Nanobody against an ankyrin repeat domain protein: what each change did at the interface

The target is an ankyrin repeat domain-containing protein from Alicyclobacillus fastidiosus.

Target sequence: MEFIKHDDPLAISFVRAVKTGNLDALRRLLNEVPGLASKRAIDNKGGSRTTLHVVTDWPGYYPNGPVIVKMLIDAGADPNGSATGGTFSETPLHWAASSDDVDVAAALIDGGANIEVSGGQLVVATAHHWTMQ

Starting nanobody (VHH), numbered straight along the chain like the target: QVQLQESGGGLVQAGGSLRLSCAASGSISGGRILGWYRQAPGKQRELVAAIIGYELLVYANSVKGRFTISRDNAANTVYLQMNSLKPEDTAVYYCNVILLLRPHSFKNYWGQGTQVTVSS

In silico complex, binder last:
Amino acid sequence: MEFIKHDDPLAISFVRAVKTGNLDALRRLLNEVPGLASKRAIDNKGGSRTTLHVVTDWPGYYPNGPVIVKMLIDAGADPNGSATGGTFSETPLHWAASSDDVDVAAALIDGGANIEVSGGQLVVATAHHWTMQ
Amino acid sequence: QVQLQESGGGLVQAGGSLRLSCAASGSISGGRILGWYRQAPGKQRELVAAIIGYELLVYANSVKGRFTISRDNAANTVYLQMNSLKPEDTAVYYCNVILLLRPHSFKNYWGQGTQVTVSS
Repeated sequence: MEFIKHDDPLAISFVRAVKTGNLDALRRLLNEVPGLASKRAIDNKGGSRTTLHVVTDWPGYYPNGPVIVKMLIDAGADPNGSATGGTFSETPLHWAASSDDVDVAAALIDGGANIEVSGGQLVVATAHHWTMQ
Repeated sequence: QVQLQESGGGLVQAGGSLRLSCAASGSISGGRILGWYRQAPGKQRELVAAIIGYELLVYANSVKGRFTISRDNAANTVYLQMNSLKPEDTAVYYCNVILLLRPHSFKNYWGQGTQVTVSS
């Protein structure tokens, strides 16, 4: 099943594990529910978001965010999946960038997130982090 | 509505340098993804460099160590400093600015491109 209702107890538990940075709970959910990382949460209006949109959701900076990104991608999440039902088809990288969540953005890029999603081919890029001193 | 105009392209000998500028008609201080892309004849457009958020710099492996992307929000301008240029850097270079409006919307702007030609 590709979709889970946003108010399903599984979806609620997943969101809680991600937003609290609870790696043990997340690992258990991923092991207990095959294909969970690649599922979408769907709302009553037919809008949907990927599991990676949960970790990039505003305001960002969830505990263990970069680790969770890697866990989800390794478990089958598509870093280029777009949210639906909004004005634009935003990816998890767009959401991380909007929050300036640099470490989560870097983890997404390392996991294969496209920076240009409309008409460009993915080019292998190395994240390079410059910190103002 | 933001309009982007690239400049600074031209013909240069291998080993030379160029600085590309991307002037925006409006503020780019809200830009969360700023990028330079290039397209050579017969090839698909590819990422050259990007700034994600304020401080995450991303470079294509082929230009890392030679190119530097930067922004000047007061001048509404994105730059690409290109050093140690090679013939394979020959392409049309495009500026891209994505303004990310919180929480879940964005505006995506492209420039018209500027030609860079590196002679051997």

The structures and the better-or-worse calls below are all computed estimates of interface quality, with no experiment behind them.

1. The first step made two changes in the nanobody's CDR2, p.Val58Leu and p.Tyr59Phe. In the template, here the starting design, Val58 packed against the target's Ile115, while Tyr59 only grazed the target's Ala125 and Trp130. The pair is predicted to impair binding, so the template stayed as it was. The model could not place the variant reliably, so there are no new contacts to read. One possible reason is size: Leu is bulkier than Val and may fit less well beside Ile115. The two changes were not tested apart.

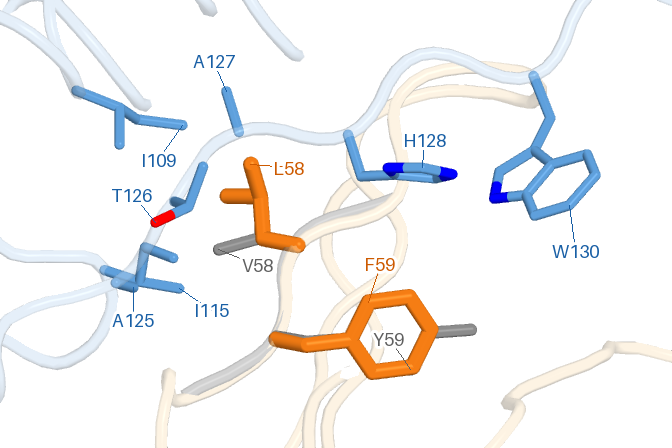
Close-up of p.Val58Leu and p.Tyr59Phe, with the variant laid onto the earlier design's pose: old side chains gray, new ones orange, and target residues including Ile109, Ile115, Ala125 and Trp130 blue. The close-ups each come from a single predicted structure, whose polar contacts are dashed; a bond that most other predictions lack is treated as absent in the text.

2. Next came a single CDR3 change, p.His104Lys. His104 of the binder lay against the target's Trp95. The predicted effect is neutral, about level with the template, and the change was not kept. Lys104 still packed on Trp95, but its positive charge now sat close to the target's Arg49, also positive. That repulsion may have offset whatever the longer side chain offered.

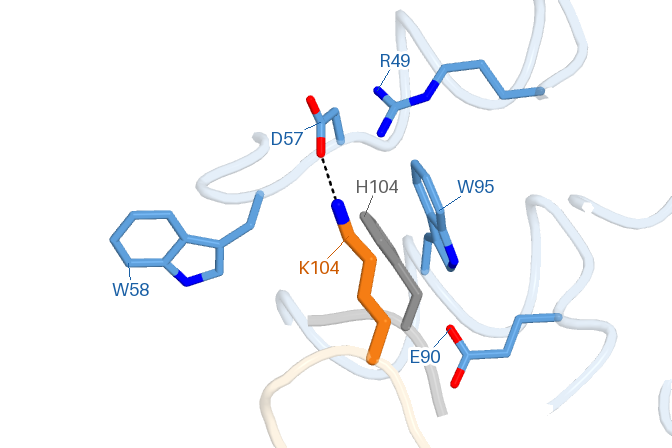
Close-up of p.His104Lys with the target's Arg49, Asp57, Trp58, Glu90 and Trp95.

3. This step paired p.Arg32Asn in CDR1 with p.Phe106Tyr in CDR3. Arg32 packed on the target's Ala97, and Phe106 packed on the target's Glu90 and His94. The variant comes out far behind in the prediction, and the template was unchanged. No trustworthy pose emerged, so the new contacts are unknown. Asn is much shorter than Arg and carries no charge, which may have cost the contact at Ala97, but the added hydroxyl on residue 106 could equally be to blame.

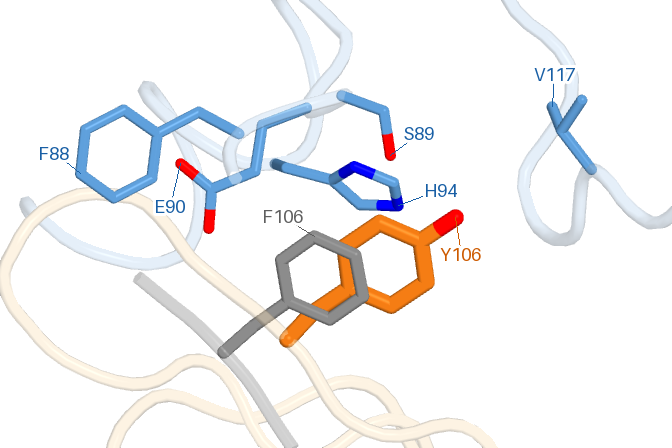
Close-up of p.Phe106Tyr with the target's Phe88, Ser89, Glu90, His94 and Val117.

4. Two CDR2 changes were made together, p.Glu55Phe and p.Leu57Tyr. Glu55 hydrogen-bonded to the target's His129 and packed against it, while Leu57 packed on the neighboring His128. By the score the variant is strongly inferior, and neither change was carried forward. Its placement on the target was too uncertain to interpret. Phe has no polar group with which to replace the hydrogen bond from Glu55, a plausible part of the loss, though the effect of Tyr57 cannot be separated from it.

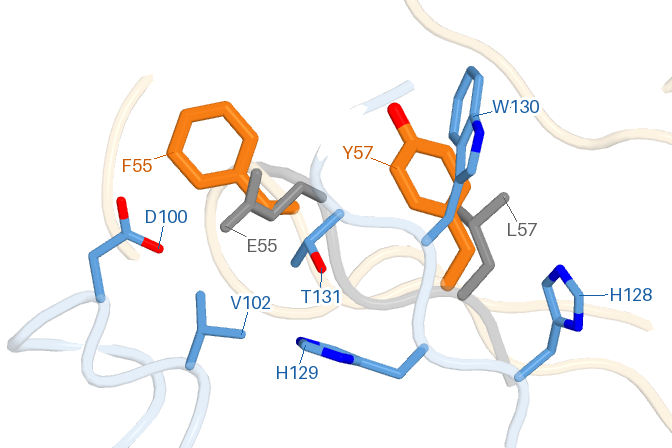
Close-up of p.Glu55Phe and p.Leu57Tyr with the target's Asp100, Val102, His128, His129, Trp130 and Thr131.

5. Three neighboring CDR2 residues changed at once: p.Leu56Phe, p.Leu57Ser and p.Val58Thr. In the template, Leu56 packed on the target's Val102, Ala105 and Ala106, Leu57 on His128, and Val58 on Ile115. The set is predicted to impair binding severely, and the template stood. Again the model gave no dependable pose. Ser57 and Thr58 are more polar than the residues they replaced, which probably suits this largely greasy stretch poorly. Which of the three did most harm is unknown.

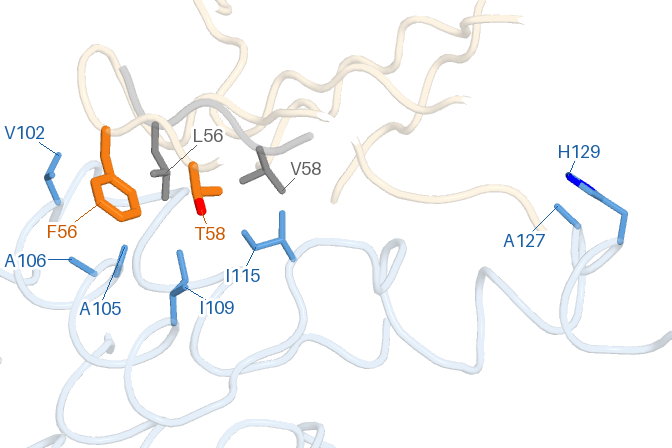
Close-up of p.Leu56Phe and p.Val58Thr with the target's Val102, Ala105, Ala106, Ile109, Ile115, Ala127 and His129.

6. The next step was p.Pro103Ala, alone, in CDR3. Pro103 packed on the target's Trp58. The predicted effect is negative, and Pro103 was retained. Ala103 held no lasting contact with the target and the whole pose moved, although the binder's Ser105 picked up packing on the target's Phe88. Ala is smaller than Pro and offers less surface to a large Trp, which is a likely reason for the loss.

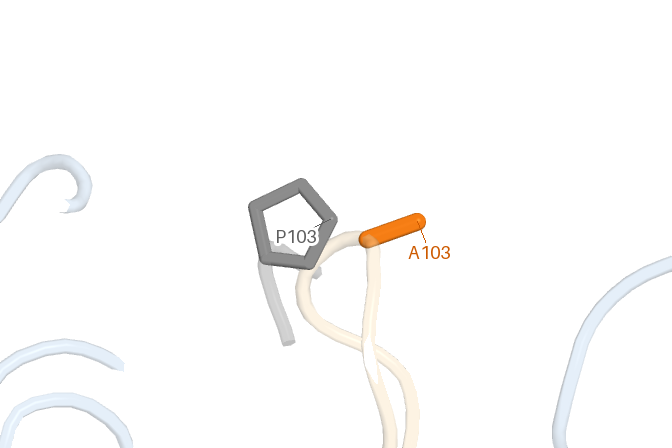
Close-up of p.Pro103Ala, with the old binder laid onto the new pose; no target residue lies close enough to be drawn.

7. Another single CDR3 change followed, p.Leu100Glu. Leu100 packed on the target's Ala97 and Ser98. The variant is superior by the score, and Glu100 became part of the template. Glu100 hydrogen-bonded to Ser98, and elsewhere the binder's Ile98 now packed on the target's His94. Since Ser98 is polar, a side chain able to hydrogen-bond probably suits it better than a greasy one.

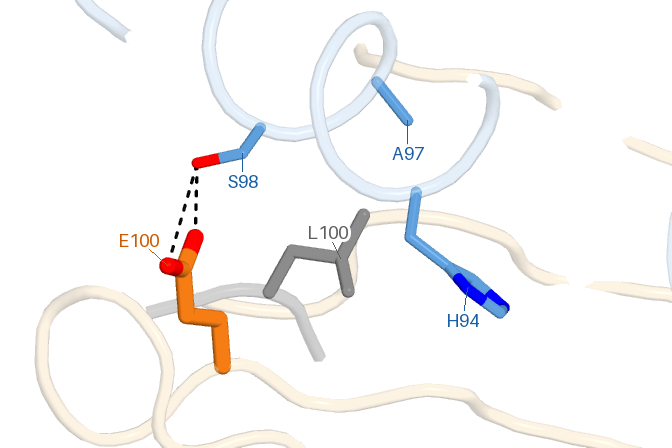
Close-up of p.Leu100Glu with the target's His94, Ala97 and Ser98.

8. On the Glu100 template, p.Leu57Tyr in CDR2 was combined with p.Ser105Gly and p.Phe106Trp in CDR3. Leu57 now only brushed the target's Gln133, Ser105 had a faint contact with Glu90, and Phe106 packed on Phe88, Glu90 and His94. The trio comes out behind in the prediction, so the template did not move. Trp106 kept the contacts of Phe106 and added packing on Ser98 and a hydrogen bond to Glu90, so its own contacts do not explain the result. Tyr57 barely met Trp130, and Gly105 touched nothing steadily. Elsewhere, Ala50 gained packing on Ile115 and Asn108 a hydrogen bond to Glu116, but Ile98 lost His94 and His104 lost Trp95. Those two losses may have outweighed the gains.

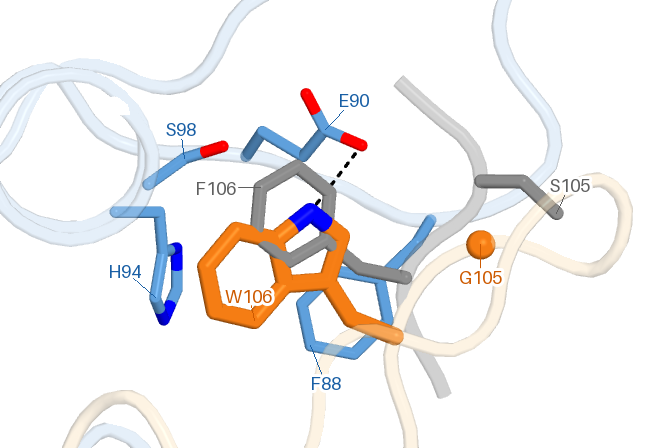
Close-up of p.Phe106Trp and p.Ser105Gly with the target's Phe88, Glu90, His94 and Ser98.

9. This step joined p.Tyr54Ser in CDR2 to p.His104Lys in CDR3. Tyr54 made a hydrogen bond to the target's Asp100 through its backbone, and His104 hydrogen-bonded to Glu90 and packed on Trp95. The pair is predicted to improve binding by a wide margin, and both changes entered the template. Ser54 kept the backbone hydrogen bond and added a second hydrogen bond to Asp100. Lys104 stayed on Trp95 and, although still near Arg49, formed a salt bridge with Asp57. That charge pairing likely helped. Lys104 alone had made little difference on the starting design, so Ser54 or the altered surroundings may matter too; this step cannot say which.

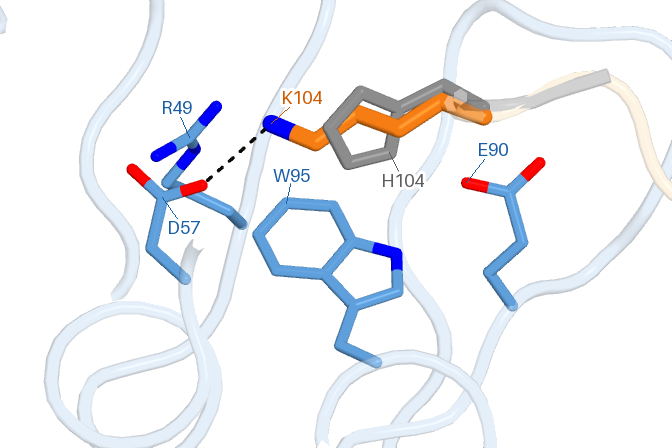
Close-up of p.His104Lys with the target's Arg49, Asp57, Glu90 and Trp95.

10. Then p.Glu55His was tried alone in CDR2. In the current template Glu55 packed on the target's Val102. The prediction shows no real difference, and the change was not adopted. His55 packed on the same Val102, and this unchanged contact fits the flat result.

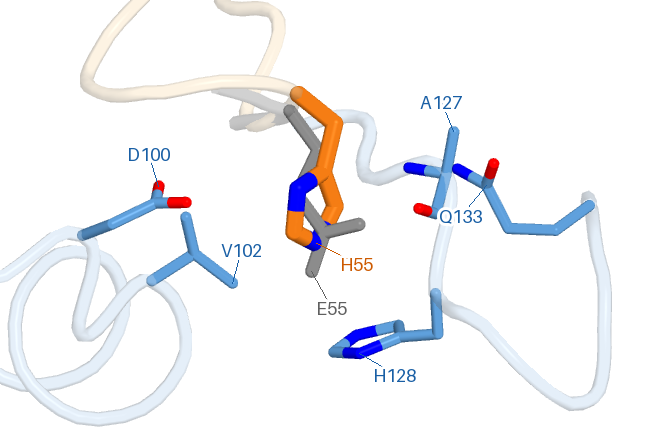
Close-up of p.Glu55His, with the old binder laid onto the new pose, showing the target's Asp100, Val102, Ala127, His128 and Gln133.

11. The same p.Glu55His returned with two CDR3 changes, p.Arg102Glu and p.Asn108Lys. Glu55 packed on the target's Val102, Arg102 had no steady contact, and Asn108 packed on Val117. The predicted effect is positive, and all three changes joined the template. His55 still packed on Val102 and Glu102 still met nothing steadily, whereas Lys108 packed on Phe88 and formed a salt bridge with Glu116. The pose also shifted: Tyr37 gained Val117, Leu47 gained Leu122, and Leu57 gained a backbone-to-backbone hydrogen bond with Ala125, while Ile98 lost His94. A positive side chain beside Glu116 is a sensible candidate for the gain, but Glu102 was never tested separately.

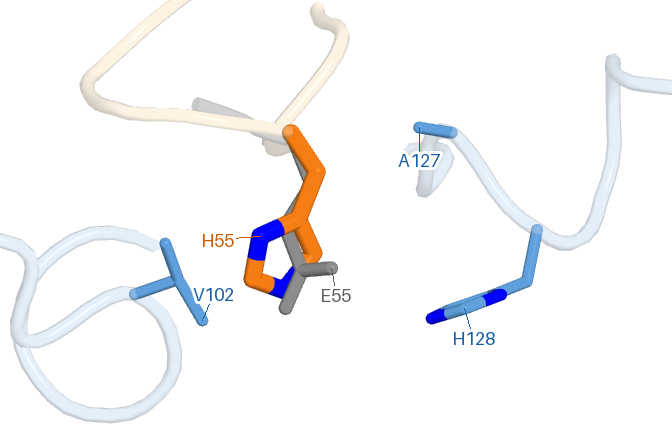
Close-up of p.Glu55His, with the old binder laid onto the new pose, showing the target's Val102, Ala127 and His128.

12. A lone CDR1 change followed, p.Arg32Lys. Arg32 packed on the target's Ala97 and Ser98. The variant is inferior by the score, and Arg32 stayed. Lys32 packed on the same two residues, so the direct contacts do not account for the drop. Further away, Tyr37 lost its side-chain hydrogen bond to the backbone of Ile115 and its packing on Val117, and Ile98 lost Glu116, against one gain, Trp110 on Glu116. Those losses may be the cost, though why Lys32 would bring them about is unclear.

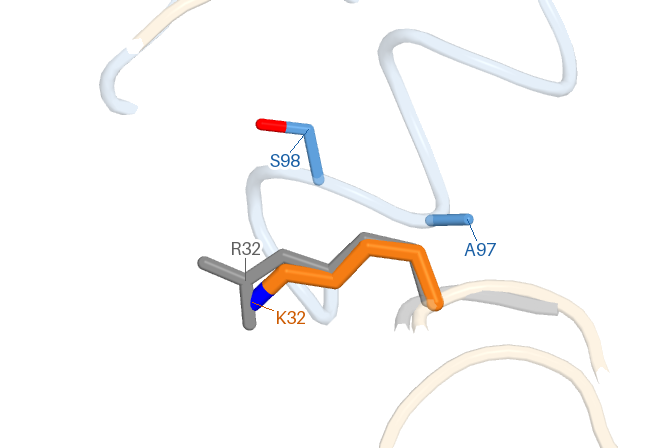
Close-up of p.Arg32Lys with the target's Ala97 and Ser98.

13. This step combined p.Gly53Glu and p.Tyr59Phe in CDR2 with p.Lys104Arg in CDR3. Gly53 came only marginally near the target's Ala97 and Asp100, Tyr59 shared a backbone-to-backbone hydrogen bond with Val123, and Lys104 packed on Trp95 and bridged to Asp57, with Arg49 close by. The set is predicted to impair binding heavily, and the template held. No pose could be trusted. Glu53 would bring a negative charge near Asp100, also negative, which is one likely problem; the parts played by Phe59 and Arg104 are unresolved.

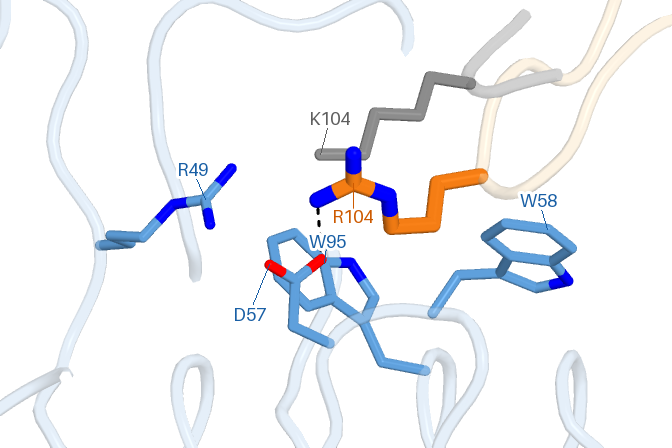
Close-up of p.Lys104Arg with the target's Arg49, Asp57, Trp58 and Trp95.

14. Here p.Glu100Leu, on its own, put the original residue back into CDR3. Glu100 hydrogen-bonded to the target's Ser98. The variant falls far behind in the prediction, and Glu100 was kept. Leu100 made only slight contact with Ser98. Arg32 gained a side-chain hydrogen bond to the backbone of Ser98, but Ile33 lost Leu93 and Ile98 lost Phe88. Leu cannot form the hydrogen bond that Glu100 made, which probably explains part of the drop and agrees with the earlier swap in the other direction.

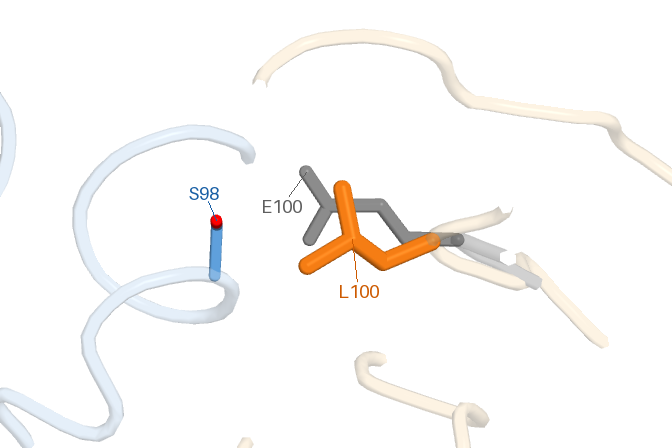
Close-up of p.Glu100Leu with the target's Ser98.

15. Two changes came together, p.Arg32Tyr in CDR1 and p.Lys104Val in CDR3. Arg32 packed on the target's Ala97 and Ser98, while Lys104 packed on Trp95 and held the salt bridge with Asp57 near Arg49. By the score this is much the weaker design, and neither change was kept. The model found no convincing arrangement for it. Val is uncharged and cannot pair with Asp57, a likely contributor, but the share due to Tyr32 is unknown.

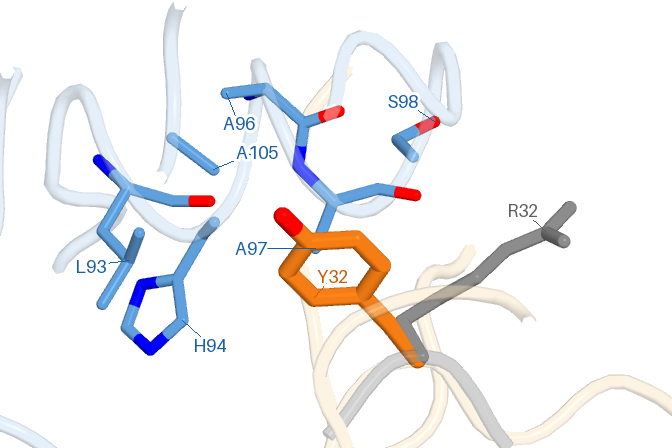
Close-up of p.Arg32Tyr, with the variant laid onto the earlier design's pose, showing the target's Leu93, His94, Ala96, Ala97, Ser98 and Ala105.

16. The last step joined p.Ala50Ile and p.Ser54Arg in CDR2 to p.Phe106Arg in CDR3. Ala50 packed on the target's Ile115, Ser54 made its two hydrogen bonds to Asp100, and Phe106 packed on Phe88, Glu90, His94 and Ser98. The predicted effect is strongly negative, and the template remained in place. The variant's pose was again unreliable. Ala50 and Ser54 are small and their replacements much larger, so crowding is a reasonable guess, with losing the aromatic ring at 106 another.

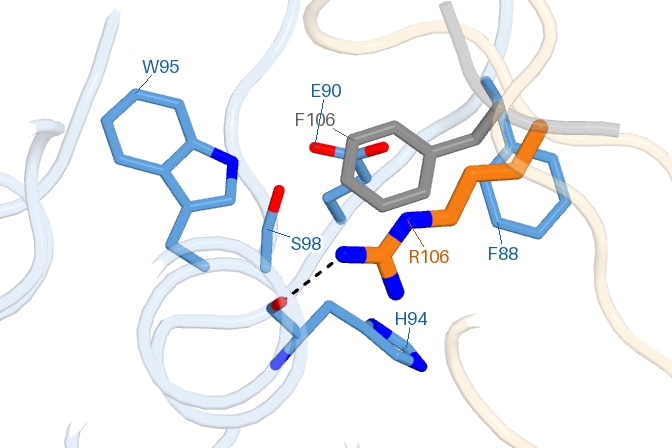
Close-up of p.Phe106Arg with the target's Phe88, Glu90, His94, Trp95 and Ser98.

The best design overall was the template set at step 11, predicted to be far better than the start. It carries Ser54, His55, Glu100, Glu102, Lys104 and Lys108.

Final nanobody sequence: QVQLQESGGGLVQAGGSLRLSCAASGSISGGRILGWYRQAPGKQRELVAAIIGSHLLVYANSVKGRFTISRDNAANTVYLQMNSLKPEDTAVYYCNVILELEPKSFKKYWGQGTQVTVSS

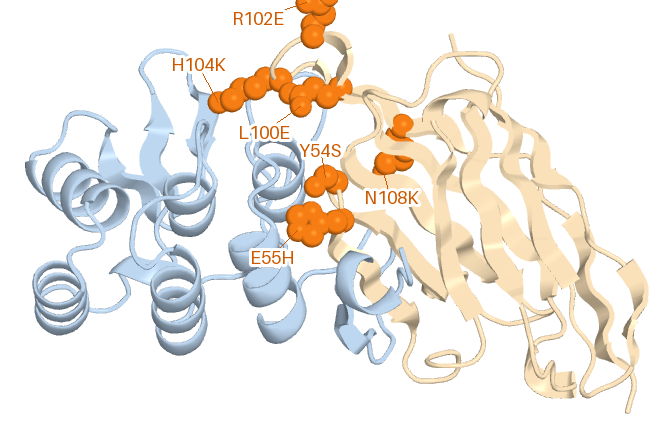
The whole final complex, with the target pale blue, the binder pale orange, and the side chains that differ from the start as orange spheres.

What this target wants from a binder, as far as the predictions go, is a greasy core ringed by well-matched polar and charged contacts. The clearest lesson is at position 100, where Glu beat Leu in both directions: next to the target's Ser98, a side chain that can hydrogen-bond is favored.

Charge matters at the CDR3 rim. Lys104 can pair with Asp57 while lying on Trp95, and Lys108 can pair with Glu116. Both arrived in successful combinations, so their separate worth is uncertain, and Lys104 did little on the starting design. Arg and Val at 104 appeared only in failed combinations.

In CDR2, the predictions favor keeping Leu56, Leu57 and Val58 against the target's greasy surface around Val102, Ala105, Ala106, Ile115 and Leu122. Every substitution there lost, though always in company. Small residues at 50 and 54 look sensible, with Ser54 hydrogen-bonding to Asp100. Position 55 tolerates Glu or His, while Phe failed alongside another change.

Arg32 is worth keeping: even Lys, tested alone, was worse. So is Pro103, whose replacement by Ala also lost on its own. Phe106 sits among Phe88, Glu90, His94 and Ser98, and Tyr, Trp and Arg all lost there, but never as single changes.

The things to avoid are a greasy side chain facing Ser98, extra negative charge near Asp100, and polar or oversized replacements in the CDR2 core. The last two rest on combined changes, so they are cautions rather than rules.